The target was a bacterial ribonuclease P protein component: MRFKRFKLRKRKDIQRVFNEGDSISNENFSIKILLKKPEKEKGEEKNIDAKNELKIDFRFTVIVPKKAVKLAVRRNRIKRIVREAIRFLIKENKMFEGDMVIIVKNDISSLKSYNVKTEIEKILQKYMNNELQEDTQ

The starting design was a 64-residue minibinder: EDEEEEERLFLRTIRKIIEQIEEAAEEGDEESREIIEDLLFQLEFLLAMYSGNKDFDYDGEDDQ

The two are predicted to dock like this:
């Protein structure tokens, strides 16, 4: 599986998301988003080399607190569900240039990846719509 | 050099979260309480990550 290039794993990069990013929450998720400013609005990083499909500069990590979900097998299942949901969004070109931290606040191990994908998509769409409008000052 | 930069980023991040907690605490309503709980969770996670504490399950791909 070629999902490794989307992984946000360096502590410094994660800290930067918390320090500089925006926060969006609902019942199941607390999402931190740090947008990478497009270089002169052309989205150069969205141009895909023939050798590197989907070379968007997007990374994410999924955090499942032990306080929210005590069983490790359920935490691992939740991470798989969320990663699969994000994979769908990446393939549909619905992600952005930047870094994302997803904190799972409830035991959603019984939800299907498609349902999680839809929920995350709605959160992201609302956020991206607000971002485009608020930059008008 | 890199360690000094990482420490400065960590301290700035912690200070920002504390400021947000203080701002929310001034409101004192139920919505502010939920905001503070989320901010305290973020603070807990950052402290755990910086100190190497494994109370959070967040890096499921360190095994490459």
């Amino acid at each position: 599986m070629r999902f490794k290039r989307f992984k946000l794993r360096k502590r410094k990069d994660i800290q930067r998301v918390f320090n500089e990013g925006d926060s969006i929450s609902n019942e199941n998720f607390s999402i931190k988003i740090l947008l990478k400013k497009p270089e002169k609005e052309k989205g150069e990083e969205k141009n895909i080399d023939a050798k590197n499909e989907l070379k968007i500069d997007f990374r994410f990590t999924v955090i499942v607190p032990k306080k929210a979900v005590k069983l490790a097998v359920r935490r691992n299942r939740i991470k798989r569900i969320v990663r699969e949901a994000i994979r769908f969004l990446i393939k549909e070109n619905k992600m952005f240039e930047g870094d994302m931290v997803i904190i799972v606040k409830n035991d959603i191990s019984s939800l299907k990846s498609y349902n999680v994908k839809t929920e995350i998509e709605k959160i992201l769409q609302k956020y991206m719509n607000n971002e485009l409008q608020e930059d008008t000052q | 050099e890199d360690e000094e930069e990482e420490e400065r980023l960590f301290l700035r991040t912690i200070r920002k979260i504390i400021e947000q907690i203080e701002e929310a605490a001034e409101e004192g309503d139920e919505e502010s309480r939920e905001i503070i709980e989320d901010l305290l969770f973020q603070l807990e996670f950052l402290l755990a990550m910086y100190s190497g504490n494994k109370d959070f399950d967040y890096d499921g791909e360190d095994d490459q």

The site combined a nonpolar patch, formed by target I14 and F18 on a helix, I63 on a strand and P65 on a loop, with a basic rim that included R11, K32, K67 and R75. The binder's second helix covered the patch with F41, F45, L46 and M49. Its first helix lay against target Q15 and N19, and its acidic terminal loop paired backbone to backbone with target V64.

All structures and binding effects described here were computed, not measured, and may be mistaken. Each trial edited the parent, meaning the best design up to that point.

## Trial 1: positions 6, 38 and 42

With E to S at position 6, D to S at position 38 and Q to L at position 42, the binder was predicted to bind more weakly. In the parent's second helix, D38 had hydrogen-bonded to target S30, while Q42 lay against target F18 and hydrogen-bonded to K32. Binder E6 had only grazed the target. Removing those polar groups may have mattered, but the variant could not be placed reliably, and the starting design remained the parent.

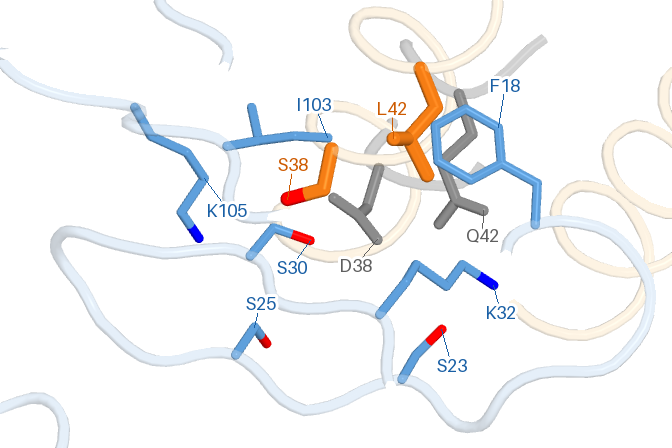
Q to L at position 42 and D to S at position 38, with old side chains gray, new ones orange and target residues, including F18, S30 and K32, blue. Dashes in these pictures mark polar contacts in a single prediction; a bond that most other predictions lack is treated as absent in the text.

## Trial 2: positions 42 and 60

Q to S at position 42 and G to Y at position 60 together improved predicted binding. The smaller serine still met target F18 but made no hydrogen bond to K32. In the loop, tyrosine rested against target K7 and F60, where glycine had offered little contact. Binder D38 gained a hydrogen bond to target S23, while backbone bonds to target R11 were lost. Neither edit could be credited alone, and both entered the new parent.

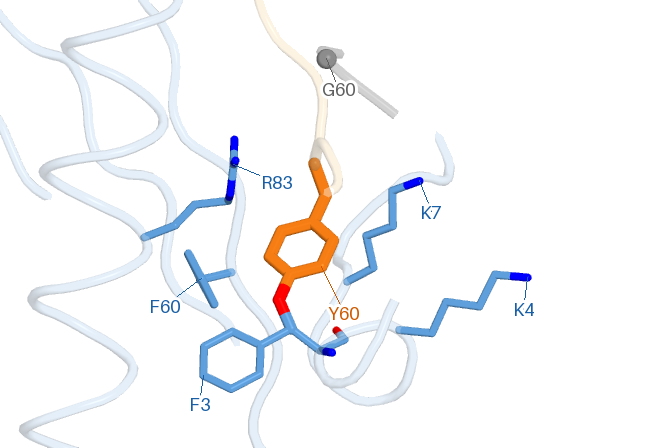
G to Y at position 60 near target K7 and F60, with the old binder laid onto the new pose.

## Trial 3: positions 49 and 60

The pairing of M to Q at position 49 with Y to F at position 60 was predicted to be deleterious and was dropped. Binder M49, in the second helix, had reached target R11, I14 and Q15, whereas glutamine kept only R11. The loop's phenylalanine still found partners in target K7, R9 and T61, so the loss of methionine's nonpolar packing seemed the likelier cause.

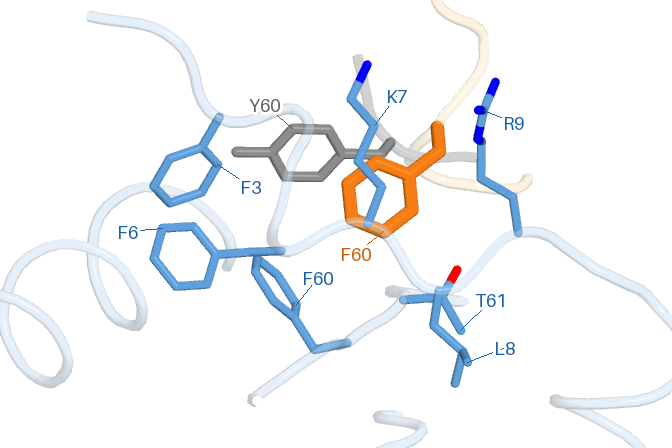
Y to F at position 60 beside target K7, R9, F60 and T61.

## Trial 4: positions 10 and 60

After F to S at position 10 and Y to Q at position 60, predicted binding was weaker. Either residue at position 10 only brushed target Q15. Glutamine gave up the tyrosine's packing against target K7 and F60, and binder E5 lost a salt bridge to target K12. These effects could not be separated, and the parent stood.

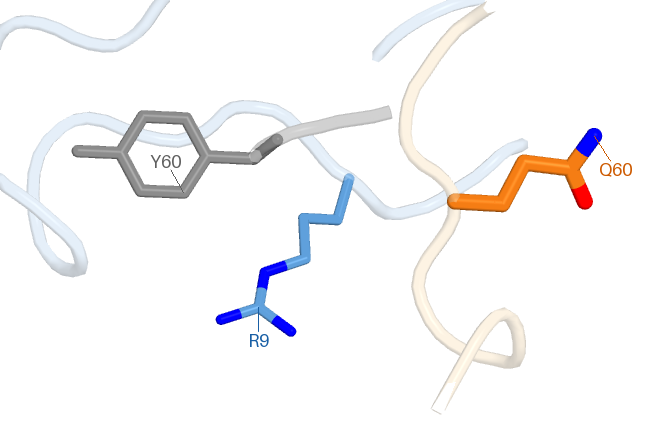
Y to Q at position 60 near target R9, with the old binder laid onto the new pose.

## Trial 5: positions 54 and 62

Two loop edits, K to T at position 54 and D to E at position 62, left predicted binding essentially unchanged and were not kept. Position 54 bonded to target K66 through the backbone, which threonine also managed. Binder D62 had only skimmed target R83, so the lack of a steady partner for glutamate probably cost little.

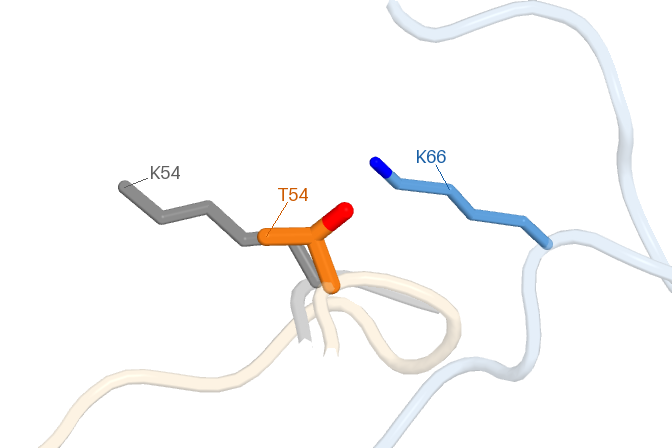
K to T at position 54 beside target K66.

## Trial 6: positions 6 and 60

A variant carrying E to V at position 6 and Y to P at position 60 was predicted to bind worse and was discarded. Position 6 stayed marginal, while proline kept none of the tyrosine's contacts. The loop also lost backbone bonds to target K66 and V64, and binder Y58 left target I63. Proline restricts backbone geometry and may have disturbed the surrounding loop.

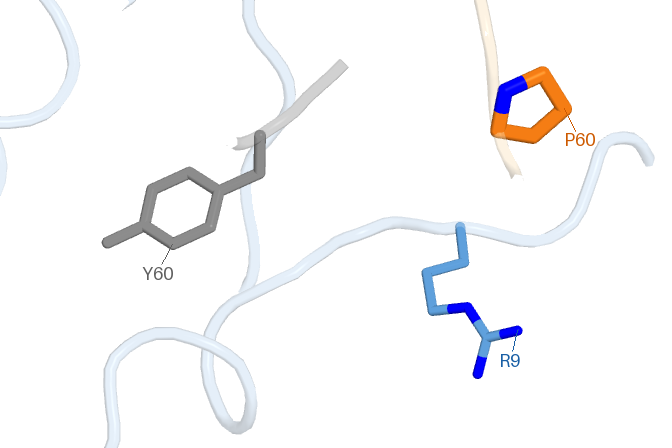
Y to P at position 60 near target R9, with the old binder laid onto the new pose.

## Trial 7: positions 10 and 45

F to Q at position 10 with F to L at position 45 greatly reduced predicted binding. Binder F10 had been peripheral, but F45 had spanned target I14, F18 and I63 from the second helix. Leucine, though hydrophobic, may have been too small to bridge them. No dependable pose emerged to confirm this, and neither edit was retained.

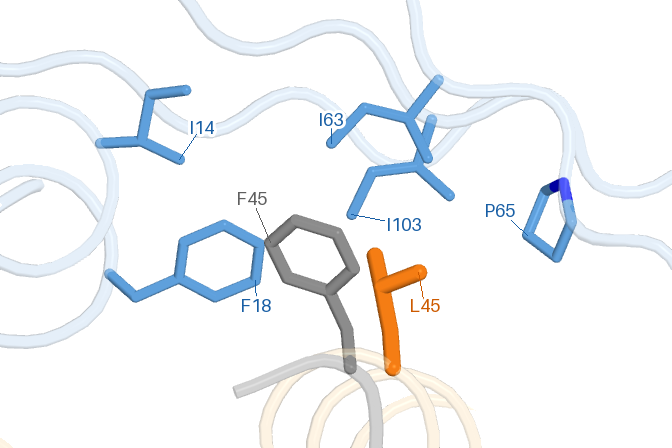
F to L at position 45 among target I14, F18 and I63.

## Trial 8: positions 45 and 59

When F to L at position 45 came with D to L at position 59, the design was predicted to bind much more weakly. Again its placement was uncertain, and the parent stayed. Binder D59 had made only glancing contact with target T61, V62 and K79. The edit shared with the previous trial was the natural suspect, although it had not been tested alone.

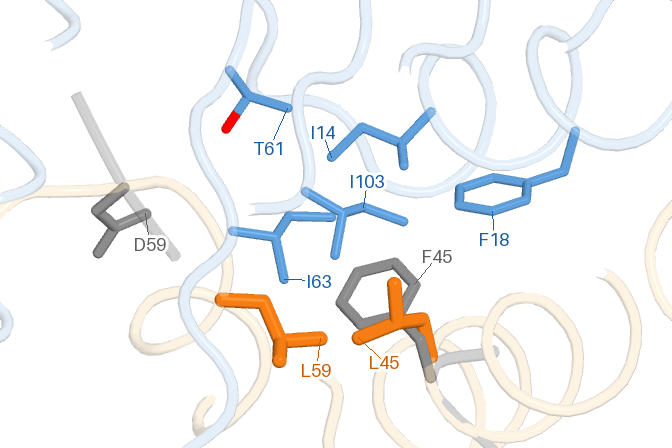
D to L at position 59 and F to L at position 45 near target F18, T61 and I63, with the variant laid onto the parent's pose.

## Trial 9: positions 16, 56 and 61

Together, K to Q at position 16, F to L at position 56 and E to Q at position 61 were predicted to be strongly deleterious and were set aside. Binder K16 had hydrogen-bonded to the backbone of target N19, the loop's F56 had covered target I63 and P65, and binder E61 had lacked a steady partner. Losing the lysine or the ring could explain the result, but the variant had no reliable pose to inspect.

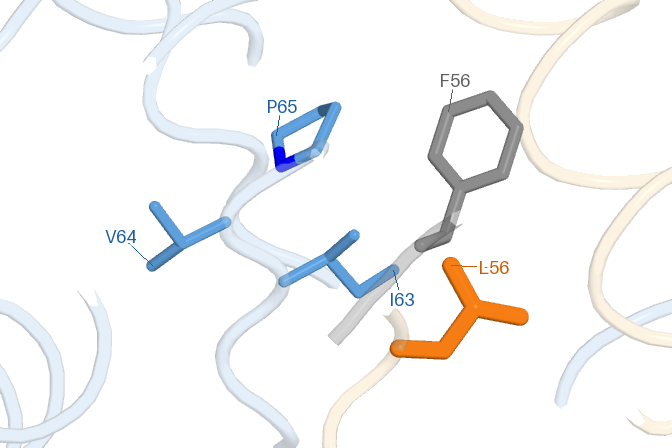
F to L at position 56 beside target I63, V64 and P65.

## Trial 10: positions 12, 41 and 63

With R to E at position 12, F to L at position 41 and D to E at position 63, the binder was predicted to bind more tightly. In the second helix, leucine kept contact with target I103 and exchanged P65 for K105. Both new glutamates made only light contact, though the added negative charge may have suited this basic target. Elsewhere, binder D59 gained a salt bridge to target K79, binder K16 a hydrogen bond to target N19, and binder E61 a backbone bond to target R9. All three edits were carried forward.

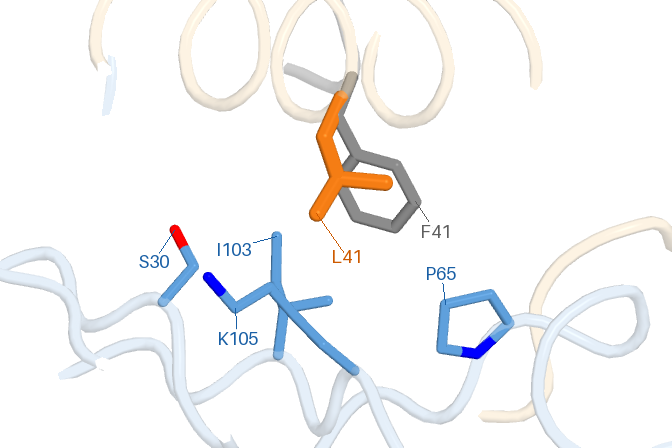
F to L at position 41 near target P65, I103 and K105.

## Trial 11: positions 41 and 54

L to Y at position 41 and K to I at position 54 made predicted binding far weaker, so neither was adopted. Tyrosine left target I103 for P65 and K67, and the binder shifted. Its loop lost the backbone bonds to target K66, and its F56 came off target I63 and P65. Either the bulkier tyrosine or the branched isoleucine could have displaced the loop.

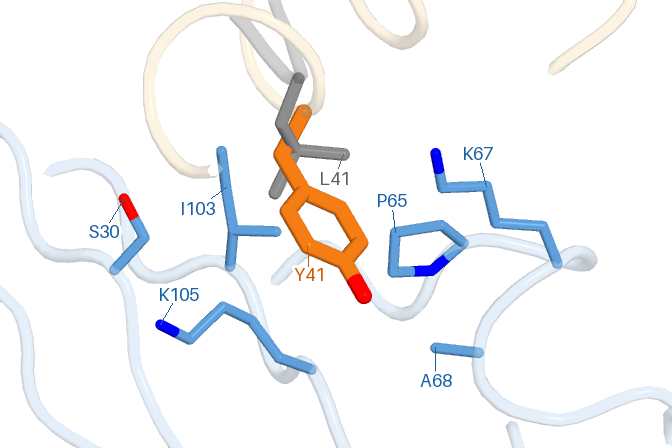
L to Y at position 41 near target P65, K67, I103 and K105.

## Trial 12: positions 2, 60 and 62

The combination of D to N at position 2, Y to G at position 60 and D to E at position 62 was predicted to be neutral, and the parent was retained. All three original residues had been marginal, with binder Y60 by now only grazing target R9. Glycine made faint contacts, and binder E61 lost its backbone bond to target R9. In this parent, the ring appeared dispensable.

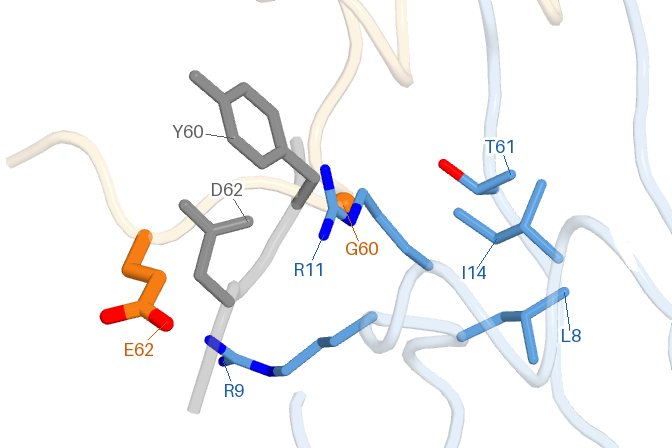
Y to G at position 60 and D to E at position 62 near target L8, R9 and R11.

## Trial 13: positions 2, 16 and 45

Given D to Q at position 2, K to S at position 16 and F to W at position 45, the binder was predicted to bind far worse. It could not be positioned with confidence and was dropped. Tryptophan may have been too large for the space among target I14, F18 and I63, but shortening binder K16 could also have broken its hydrogen bonds to target N19.

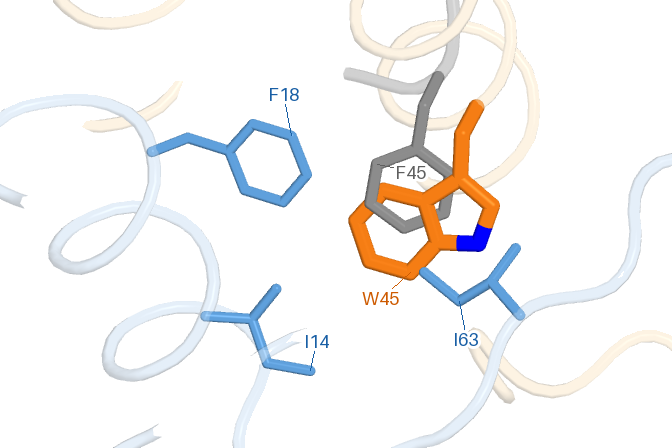
F to W at position 45 among target I14, F18 and I63.

## Trial 14: positions 12 and 49

E to A at position 12 and M to K at position 49 reduced predicted binding and were not kept. Position 12 remained peripheral. Like glutamine earlier, lysine at 49 held target R11 but lost I14 and Q15, suggesting that a polar tip fitted poorly here. Binder L46 also lost its packing against target Q15, and both edits made the binder less negative.

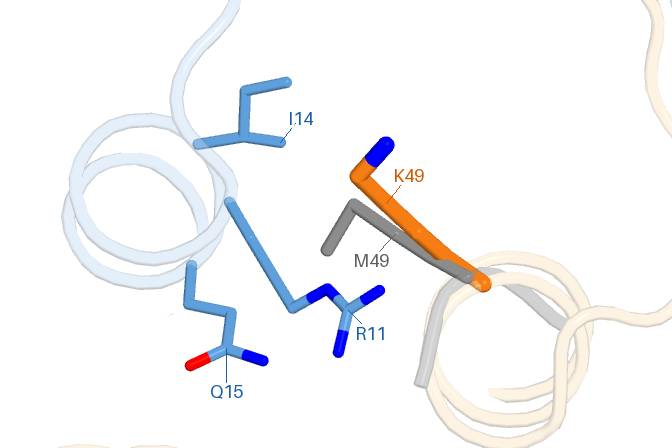
M to K at position 49 beside target R11, I14 and Q15.

## Trial 15: positions 2, 6 and 62

Following D to E at position 2, E to N at position 6 and D to N at position 62, predicted binding was about the same, and the parent stood. Positions 2 and 62 lost only faint contacts. Asparagine at 6 gave up a salt bridge to target R11, which suggested that this ion pair contributed little.

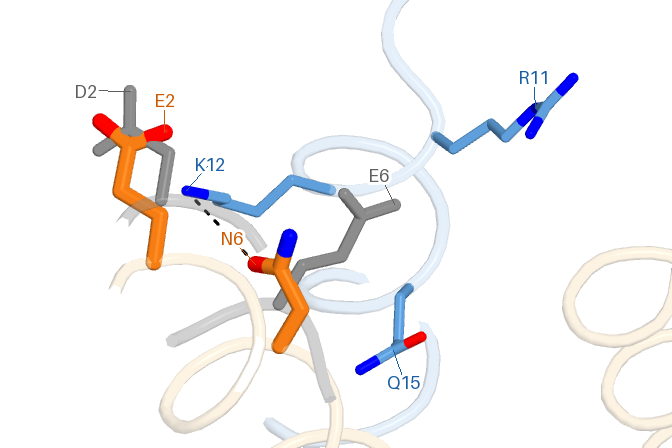
E to N at position 6 and D to E at position 2 near target R11, K12 and Q15.

## Trial 16: positions 6, 45 and 56

The edits E to L at position 6, F to Y at position 45 and F to Q at position 56 were predicted to be highly deleterious and were discarded. Leucine replaced the salt bridge with packing against target R11 and K12. Tyrosine lost target I14, glutamine lost target I63 and P65, and binder D38 traded its bonds to target S23, S30 and K32 for one to S25. Bringing polar groups to the nonpolar patch probably did the damage.

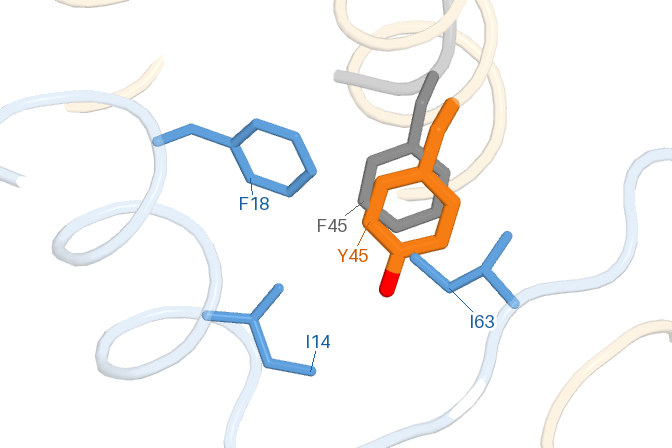
F to Y at position 45 among target I14, F18 and I63.

## Trial 17: positions 44 and 50

E to R at position 44 and Y to H at position 50, both in the second helix, were predicted to be beneficial and were kept. Arginine gave up a salt bridge to target K67 and found no steady partner, while histidine, like tyrosine, only brushed target R11. The contacts did not explain the gain.

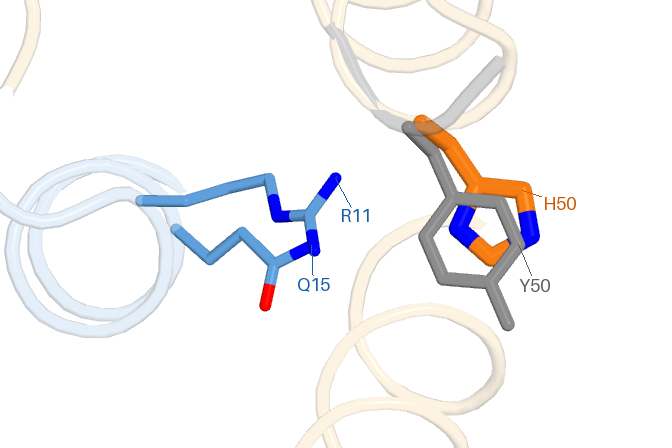
Y to H at position 50 near target R11 and Q15.

## The final design and its interface

The best design came from trial 17 and was predicted to bind far more tightly than the start: EDEEEEERLFLETIRKIIEQIEEAAEEGDEESREIIEDLLLSLRFLLAMHSGNKDFDYDYEDEQ

It differed from the start by carrying E12, L41, S42, R44, H50, Y60 and E63.

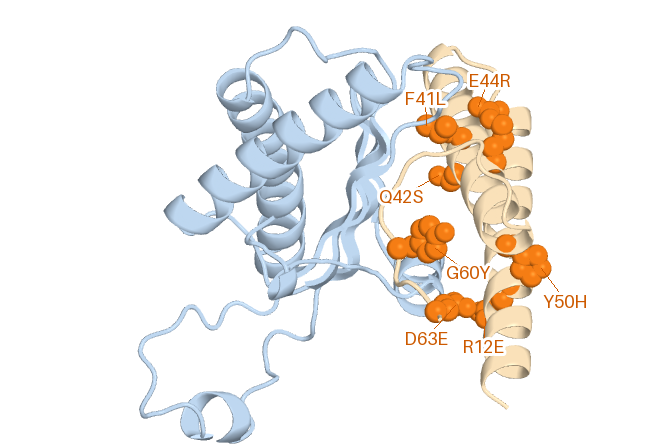
The final complex, with the target pale blue, the binder pale orange and side chains that differ from the start as orange spheres.

The predictions favored a nonpolar center: binder F45 across target I14, F18 and I63, a flexible M49 reaching target I14, and the loop's F56 over target I63 and P65. Beside these, the favored designs had leucine at 41 and a small serine at 42. Because edits always came in groups, each preference remained an inference.

Around that center, the favored interface was polar. Binder T13 and K16 hydrogen-bonded to target N19, and binder D38 engaged target S23, S30 and K32. The loop's backbone paired with target V64 and K66, while its acidic D57 and D59 met target R75, K79 and R83. Binder positions 2 and 62 tolerated change, and the salt bridges from 6 and 44 appeared expendable.

The predictions argued against a smaller, larger or hydroxyl-bearing replacement for F45, polar side chains at 49, and loss of the ring at 56. They also disfavored combinations that pulled the loop's backbone off the target, such as those containing proline at 60 or tyrosine at 41 with isoleucine at 54.